# A helical minibinder on a FadR family regulator

The surface covered by this binder is a long, mostly hydrophobic stretch of a FadR family transcriptional regulator from Macrococcus. Several helices and their connecting loops form it, with charged and polar side chains along the margins. The 64-residue minibinder lays two helices against it.

Target sequence: MTEKQQKGFVSVVHELQEIIIDNHLSPGDKLPSERYLSDKLNISRSSVREALRAMELIGIISTKRGEGTFLSNMDDHQLFELIGSYLISSDKQIDEISEFKQVIEHHLTKTGSDNFIMTRVGNLLRHYEHAFNEQEDTDV

Starting binder: SLSIKIVKRFLKLILSLIKIYAQFYGKEAKEKAEKSLEELLEDILEYLDPEEAEELKKSFKEIQ

Structure prediction before any mutation:
């Protein structure tokens, strides 16, 4: 990410953060358009679009064709699945991933943490482990 | 034993997500996520031998 893209991305995230917090938005609520964000933040529409695409990939927002951009349920994310698919690229990694999963799960239990990011990492590791076990069950 | 390669990959992911996520949910959320990551790092270090633990600390500092 270039320095210019990072500044544009940060501005979009900050504006949406203020809107969400100030208006107490919930999953499913509509967010401002690309045009609105571009005009208010004085950045190009392509920069706004890139920022919104990144936020959609991590599951913060979702786009519905012809209806606009909406605040997403955090369970609807594609970035964790994409990263998991990258990590699944080697069968040799399954034992290493399982060991790390246990560390994450123990940490979450020990701290009683409801940390959104750590919980999603734990879910990703569990999903990867489940996918690998199903592939192994179906092989010869 | 715990693979330092896998740990580094996921720490990079977590840090990237904290940077993006925290900008979405504000300074207080960022500070809480950073503190939680530091606590996780301390737990991870207990599973590593001293040389691996030092390597991870250096890598974590460089990633930040």
């Amino acid at each position: 990410m270039t320095e210019k893209q990072q500044k544009g991305f940060v501005s979009v995230v900050h504006e949406l953060q203020e809107i969400i917090i100030d208006n107490h938005l919930s999953p499913g609520d509509k967010l401002p358009s690309e045009r609105y964000l571009s005009d208010k933040l004085n950045i190009s529409r392509s920069s706004v679009r890139e920022a919104l695409r990144a936020m959609e990939l991590i599951g913060i927002i979702s786009t519905k064709r012809g209806e606009g951009t909406f605040l997403s349920n955090m369970d609807d994310h594609q970035l964790f699945e994409l990263i998991g698919s990258y990590l699944i690229s080697s069968d040799k990694q399954i034992d290493e991933i399982s060991e790390f999963k246990q560390v994450i799960e123990h940490h979450l239990t020990k701290t009683g943490s409801d940390n959104f990011i750590m919980t999603r990492v734990g879910n990703l590791l569990r999903h990867y482990e489940h996918a690998f076990n199903e592939q192994e069950d179906t092989d010869v | 034993s715990l693979s330092i390669k896998i740990v580094k990959r996921f720490l990079k992911l977590i840090l990237s997500l904290i940077k993006i996520y925290a900008q979405f949910y504000g300074k207080e959320a960022k500070e809480k996520a950073e503190k939680s990551l530091e606590e996780l790092l301390e737990d991870i270090l207990e599973y590593l031998d001293p040389e691996e633990a030092e390597e991870l600390k250096k890598s974590f500092k460089e990633i930040q």

All structures and binding outcomes here come from computational prediction, and none has been measured. Each variant is made from the incumbent, the best design so far, and compared with it. Mutations are always in the binder, and the residues they contact belong to the target.

## The patch around the target's Phe100

Ile6→Leu, near the start of the binder's first helix, improves predicted binding and becomes the incumbent. Leucine keeps the packing against Glu96, Ile97 and Phe100 but leaves Gln93, while the binder's Phe10 gains Leu124. Moving the side chain's branch point outward may let this patch settle more closely.

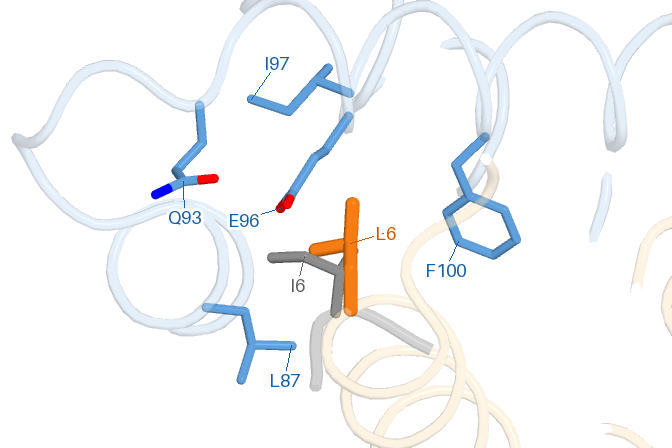
Ile6→Leu beside the target's Glu96, Ile97 and Phe100, with the old side chain gray, the new one orange and target residues blue. The close-ups each come from a single predicted structure, whose polar contacts are dashed; the discussion ignores those that don't recur across predictions.

With Phe10→Leu, predicted binding is greatly reduced. The ring lies among the target's Ile88, Phe100, Val121, Leu124 and Leu125, whereas the leucine variant cannot be placed reliably. A smaller aliphatic group probably fails to span this hydrophobic pocket. Phenylalanine stays.

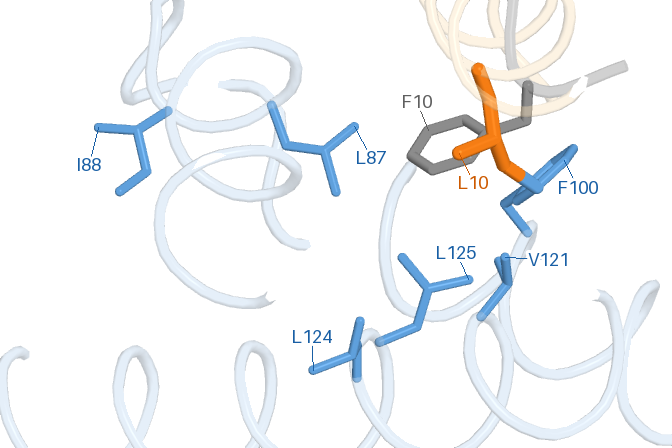
Phe10→Leu among the target's Ile88, Phe100, Val121 and Leu125.

Leu6→Tyr sharply reduces predicted binding and is dropped. Leucine rests on Glu96, Ile97 and Phe100, but with tyrosine no dependable arrangement of the complex emerges. The long, rigid ring may be too large for the space.

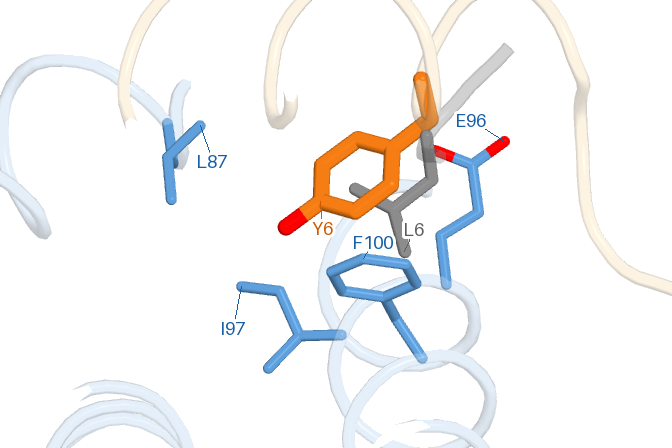
Leu6→Tyr near the target's Glu96, Ile97 and Phe100.

## The middle of the two helices

Ser36→Thr, in the second helix, reduces predicted binding and is not kept. Both residues touch the target's Asn115, so the contacts offer no explanation. Threonine's β-branch, often awkward in a helix, is one possible cause.

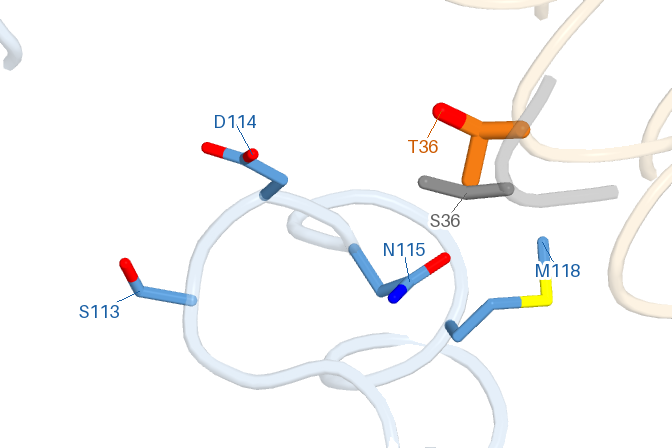
Ser36→Thr beside the target's Asn115.

Predicted binding is improved by Leu17→Thr/Leu40→Phe, and both mutations pass into the incumbent. Thr17 still meets Phe80, and Phe40 presents a broader face to leucine's former partners, Ile104, His107 and Met118. Elsewhere, the binder's Arg9 gains a hydrogen bond to Ser90, while its Leu37 leaves Met118. Fuller packing at position 40 is plausible, but the two effects cannot be separated.

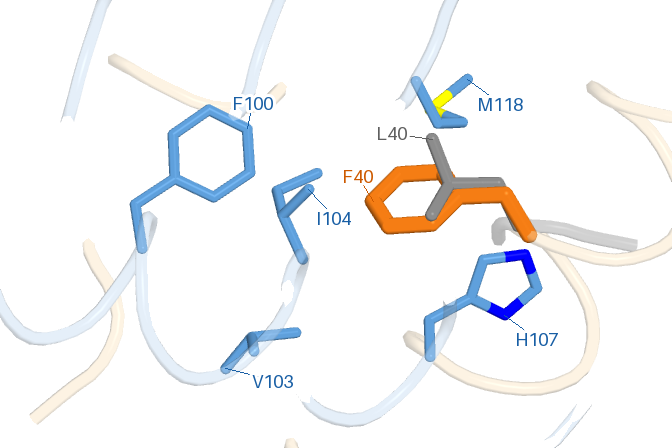
Leu40→Phe against the target's Ile104, His107 and Met118.

Phe10→Lys/Ala29→Gly reduces predicted binding severely, and the incumbent stands. Phe10 had been packed against Gly84, Leu87, Ile88, Phe100 and Val121, and Ala29 against Met74; the variant's position on the target is uncertain. Putting a charge in a hydrophobic pocket is probably costly, though glycine could also loosen the second helix.

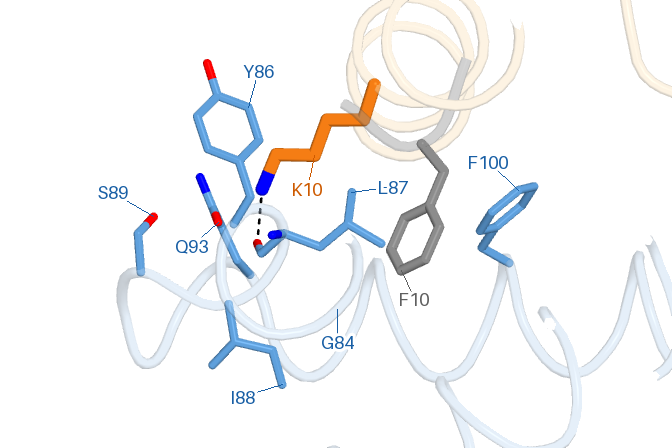
Phe10→Lys near the target's Leu87, Ile88 and Phe100.

## The flanks and the central pocket

For Phe24→Tyr/Asp43→Glu, predicted binding is reduced, so neither mutation is retained. The ring near the end of the first helix moves from Val13, Gln17, Met55 and Ile60 to Leu71 and Met74. On the second helix, Glu43 keeps aspartate's hydrogen bond to His107 but loses the salt bridge to Lys110. Either disturbance could be responsible.

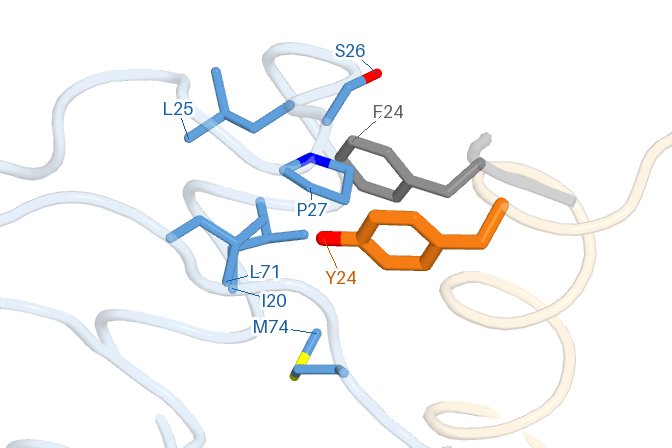
Phe24→Tyr near the target's Leu71 and Met74, with the old binder laid onto the new pose.

Val7→Thr/Asp43→Glu also reduces predicted binding and is set aside. Thr7 still touches Phe100, bringing a hydroxyl to a nonpolar contact, and the binder's Phe10 loses Gly84 and Leu87. Glu43 now holds both the His107 hydrogen bond and the Lys110 salt bridge, so a broken bridge cannot explain both glutamate variants. Its greater flexibility may cost something, but it is never tested alone.

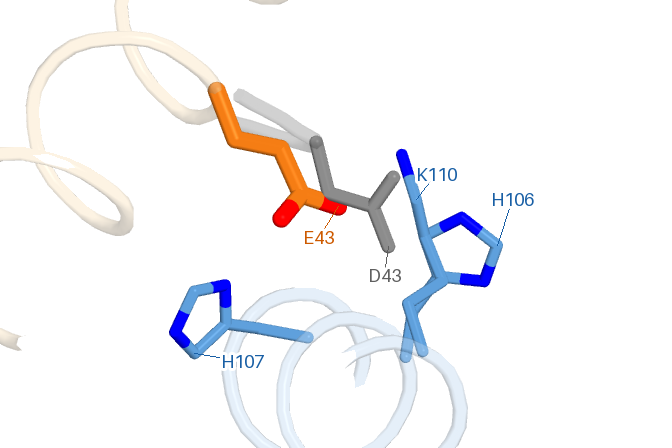
Asp43→Glu beside the target's His107 and Lys110.

A large reduction in predicted binding follows Val7→Phe/Phe10→Leu, which is discarded. Phe7 meets Phe100 as valine did, while Leu10 keeps only Phe100, giving up Gly84, Leu87, Ile88 and Val121. A ring one helical turn away apparently cannot replace the ring in the pocket.

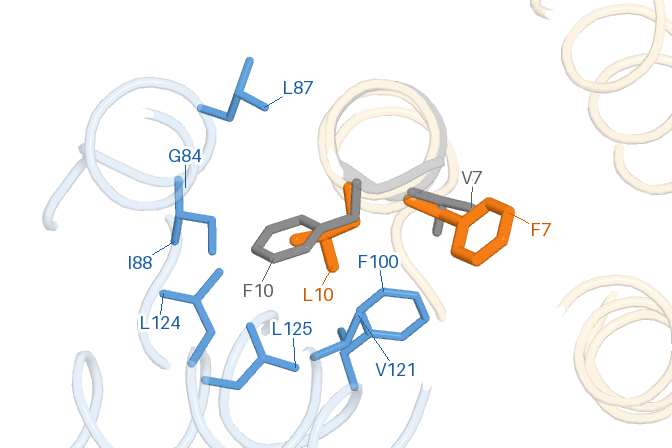
Val7→Phe/Phe10→Leu near the target's Leu87, Phe100 and Val121.

Asp43→Thr leaves predicted binding essentially unchanged, and aspartate remains. Threonine preserves the hydrogen bond to His107 but, being neutral, forms no salt bridge with Lys110. The charge pair seems dispensable, although a new hydrogen bond from the binder's Ser36 to Asn115 may compensate.

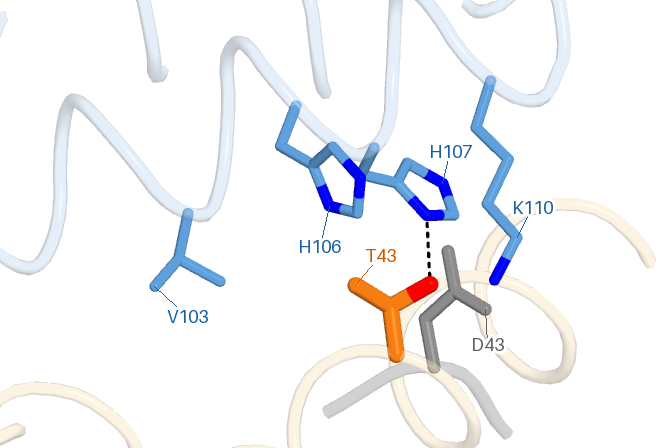
Asp43→Thr beside the target's His107 and Lys110.

## Around the target's Met74 and Leu87

Tyr21→Leu, late in the first helix, improves predicted binding and is carried forward. Tyrosine touched Met74, Phe116 and Ile117; leucine touches Met74 and His77. The binder's Ile14 now reaches Phe80, and its Thr17 reaches Leu79. Despite some lost hydrogen bonds elsewhere, this suggests that a smaller side chain lets the helix sit better.

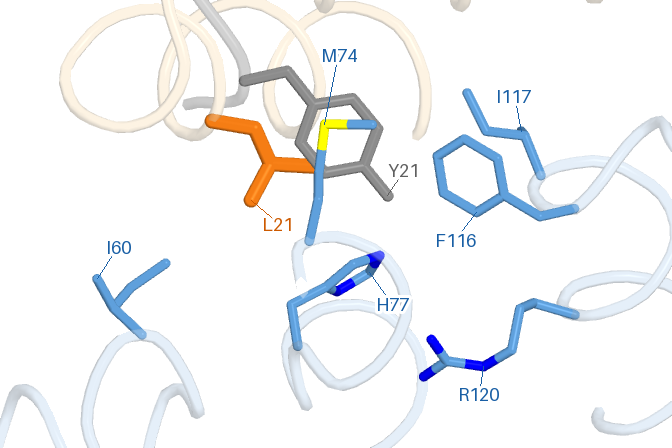
Tyr21→Leu among the target's Met74, His77, Phe116 and Ile117.

Under Arg9→Tyr/Ile20→Met, predicted binding is strongly reduced, and the incumbent holds. Tyr9 trades arginine's hydrogen bond to the Leu87 backbone for packing on Ile83 and Leu87, while Met20 turns from Leu79 toward Ile58 and Ile60. Between them, the binder's Leu13 loses Leu87, and its Thr17 loses Leu79 and Phe80. The helix may have shifted, through either mutation.

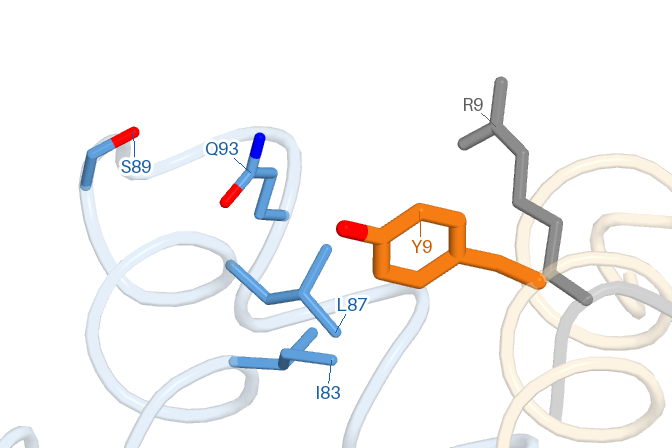
Arg9→Tyr beside the target's Ile83 and Leu87.

Leu6→Ile/Ala33→Leu gives improved predicted binding and takes over as the incumbent. Position 6 regains its original residue, keeping Glu96 and Phe100 but losing Ile97. On the second helix, Leu33 reaches Met74 and Phe116, where alanine touched Ile117. It may fill room left by the binder's former Tyr21, although its contribution is not isolated.

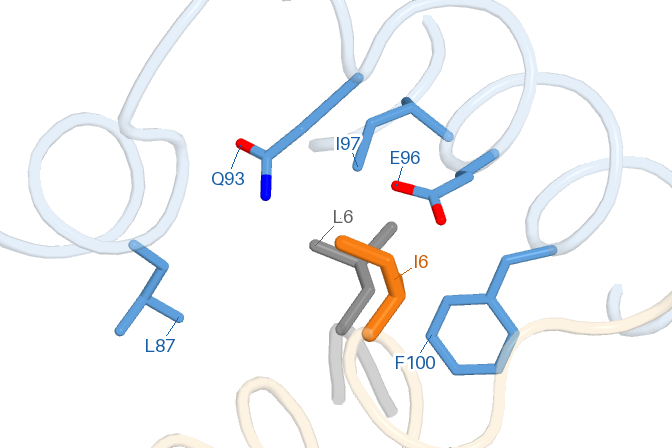
Leu6→Ile beside the target's Glu96, Ile97 and Phe100.

Predicted binding is about the same after Thr17→Val, so threonine stays. These similarly shaped side chains both pack against Leu79 and Phe80, suggesting that the hydroxyl matters little.

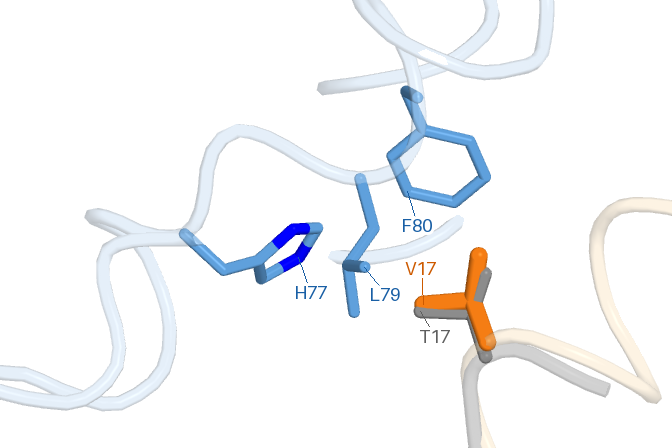
Thr17→Val against the target's Leu79 and Phe80.

Ala29→Phe, early in the second helix, greatly reduces predicted binding and is rejected. The ring touches Met74 as alanine did, but the binder's Leu33 loses Met74 and its Phe10 loses Leu87. Added bulk probably pushes useful neighbours out of place.

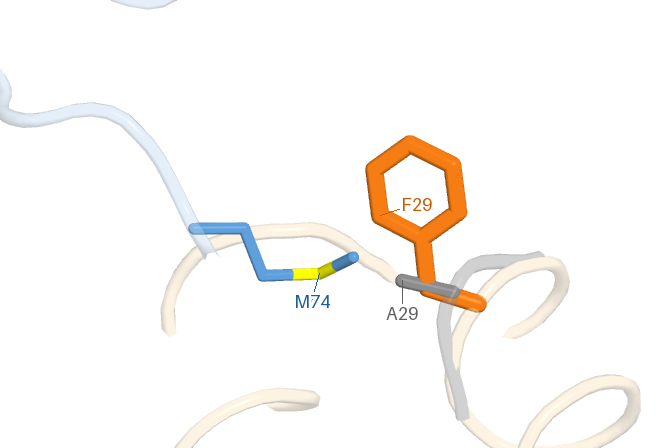
Ala29→Phe beside the target's Met74.

## The rim near the target's Gln17 and Ile60

Phe24→Tyr on its own leaves predicted binding effectively unchanged and is not adopted. The ring loses Val13 but stays with Gln17, Met55 and Ile60. In this background the hydroxyl is tolerated, so the earlier relocation is not an inevitable result of tyrosine.

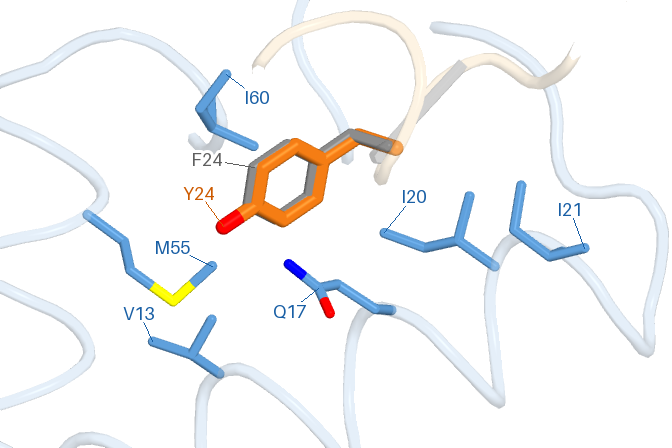
Phe24→Tyr among the target's Val13, Gln17, Met55 and Ile60.

With Leu21→Ile, predicted binding is reduced by a wide margin, and leucine is retained. Isoleucine keeps Met74 and His77 and adds Phe116, yet the second helix suffers: Leu33 leaves Met74, Ser36 loses a backbone hydrogen bond with Asn115, and Asp43 no longer packs on His107. Branching close to the backbone may disturb how the two helices sit together.

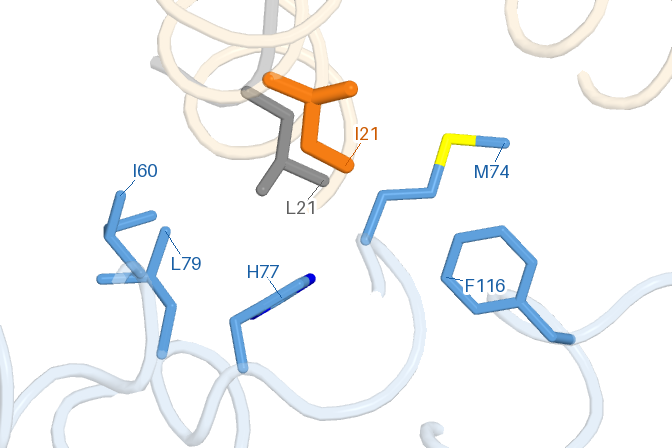
Leu21→Ile near the target's Met74, His77 and Phe116.

Gln23→Met/Glu39→Lys makes no real difference to predicted binding, and neither mutation is kept. Met23 replaces a hydrogen bond to Gln17 with packing against it, while position 39 only grazes His107 with either charge. Both sites appear peripheral.

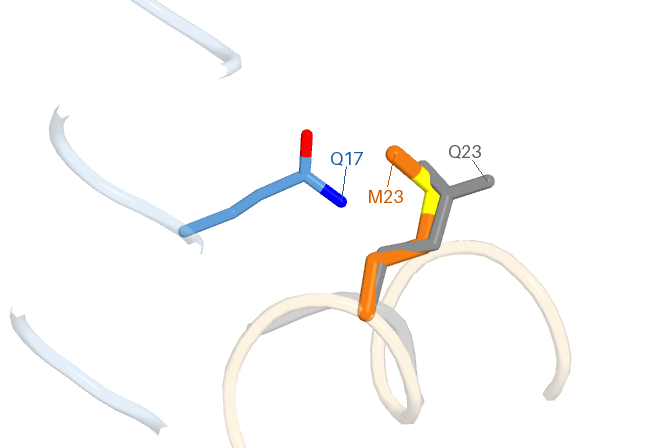
Gln23→Met beside the target's Gln17.

Ile20→Phe leaves predicted binding much as it was, so isoleucine stays. The ring keeps Leu79 and extends to Ile58 and Ile60. There is apparently room here, but the wider contact brings no predicted gain.

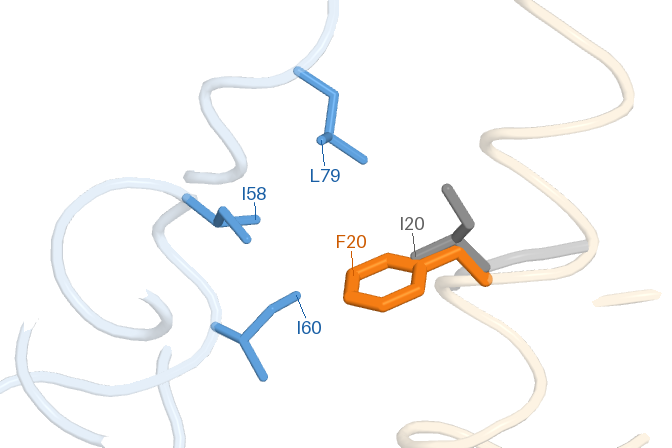
Ile20→Phe near the target's Ile58, Ile60 and Leu79.

## The interface as a whole

The best design is the incumbent established by Leu6→Ile/Ala33→Leu. It differs from the start by Leu17→Thr/Tyr21→Leu/Ala33→Leu/Leu40→Phe. Its predicted binding is greatly improved, and its interface is modelled with confidence.

Final binder: SLSIKIVKRFLKLILSTIKILAQFYGKEAKEKLEKSLEEFLEDILEYLDPEEAEELKKSFKEIQ

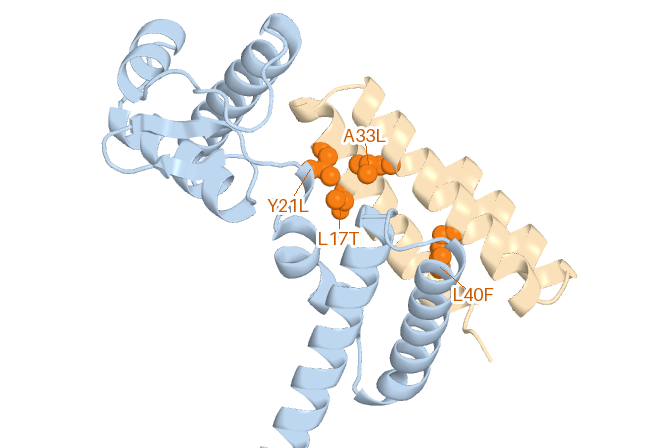
The final complex, with the target pale blue, the binder pale orange and side chains that differ from the start as orange spheres.

The predictions favor a hydrophobic binder face anchored by Phe10, in the pocket formed by the target's Leu87, Phe100, Val121 and Leu125. Every variant replacing that ring fares far worse. Beside it, binder position 6 suits leucine or isoleucine, but not tyrosine.

Around the target's Met74, the predictions favor careful sizing: leucine at binder position 21 over tyrosine or isoleucine, and alanine over phenylalanine at 29. Leu33 against the target's Phe116, and Phe40 against its Ile104, His107 and Met118, both belong to the best design, though each arrives with another mutation. Binder position 17 accepts threonine or valine, and 36 prefers serine to threonine.

The margins are more forgiving. Binder position 24 can take phenylalanine or tyrosine, 20 can take isoleucine or phenylalanine, and 43 suits a short polar side chain that hydrogen-bonds to the target's His107. The changes to avoid, as far as these predictions go, are shrinking or charging the central anchor, adding rings at 6 or 29, and introducing a β-branch at 21 or 36.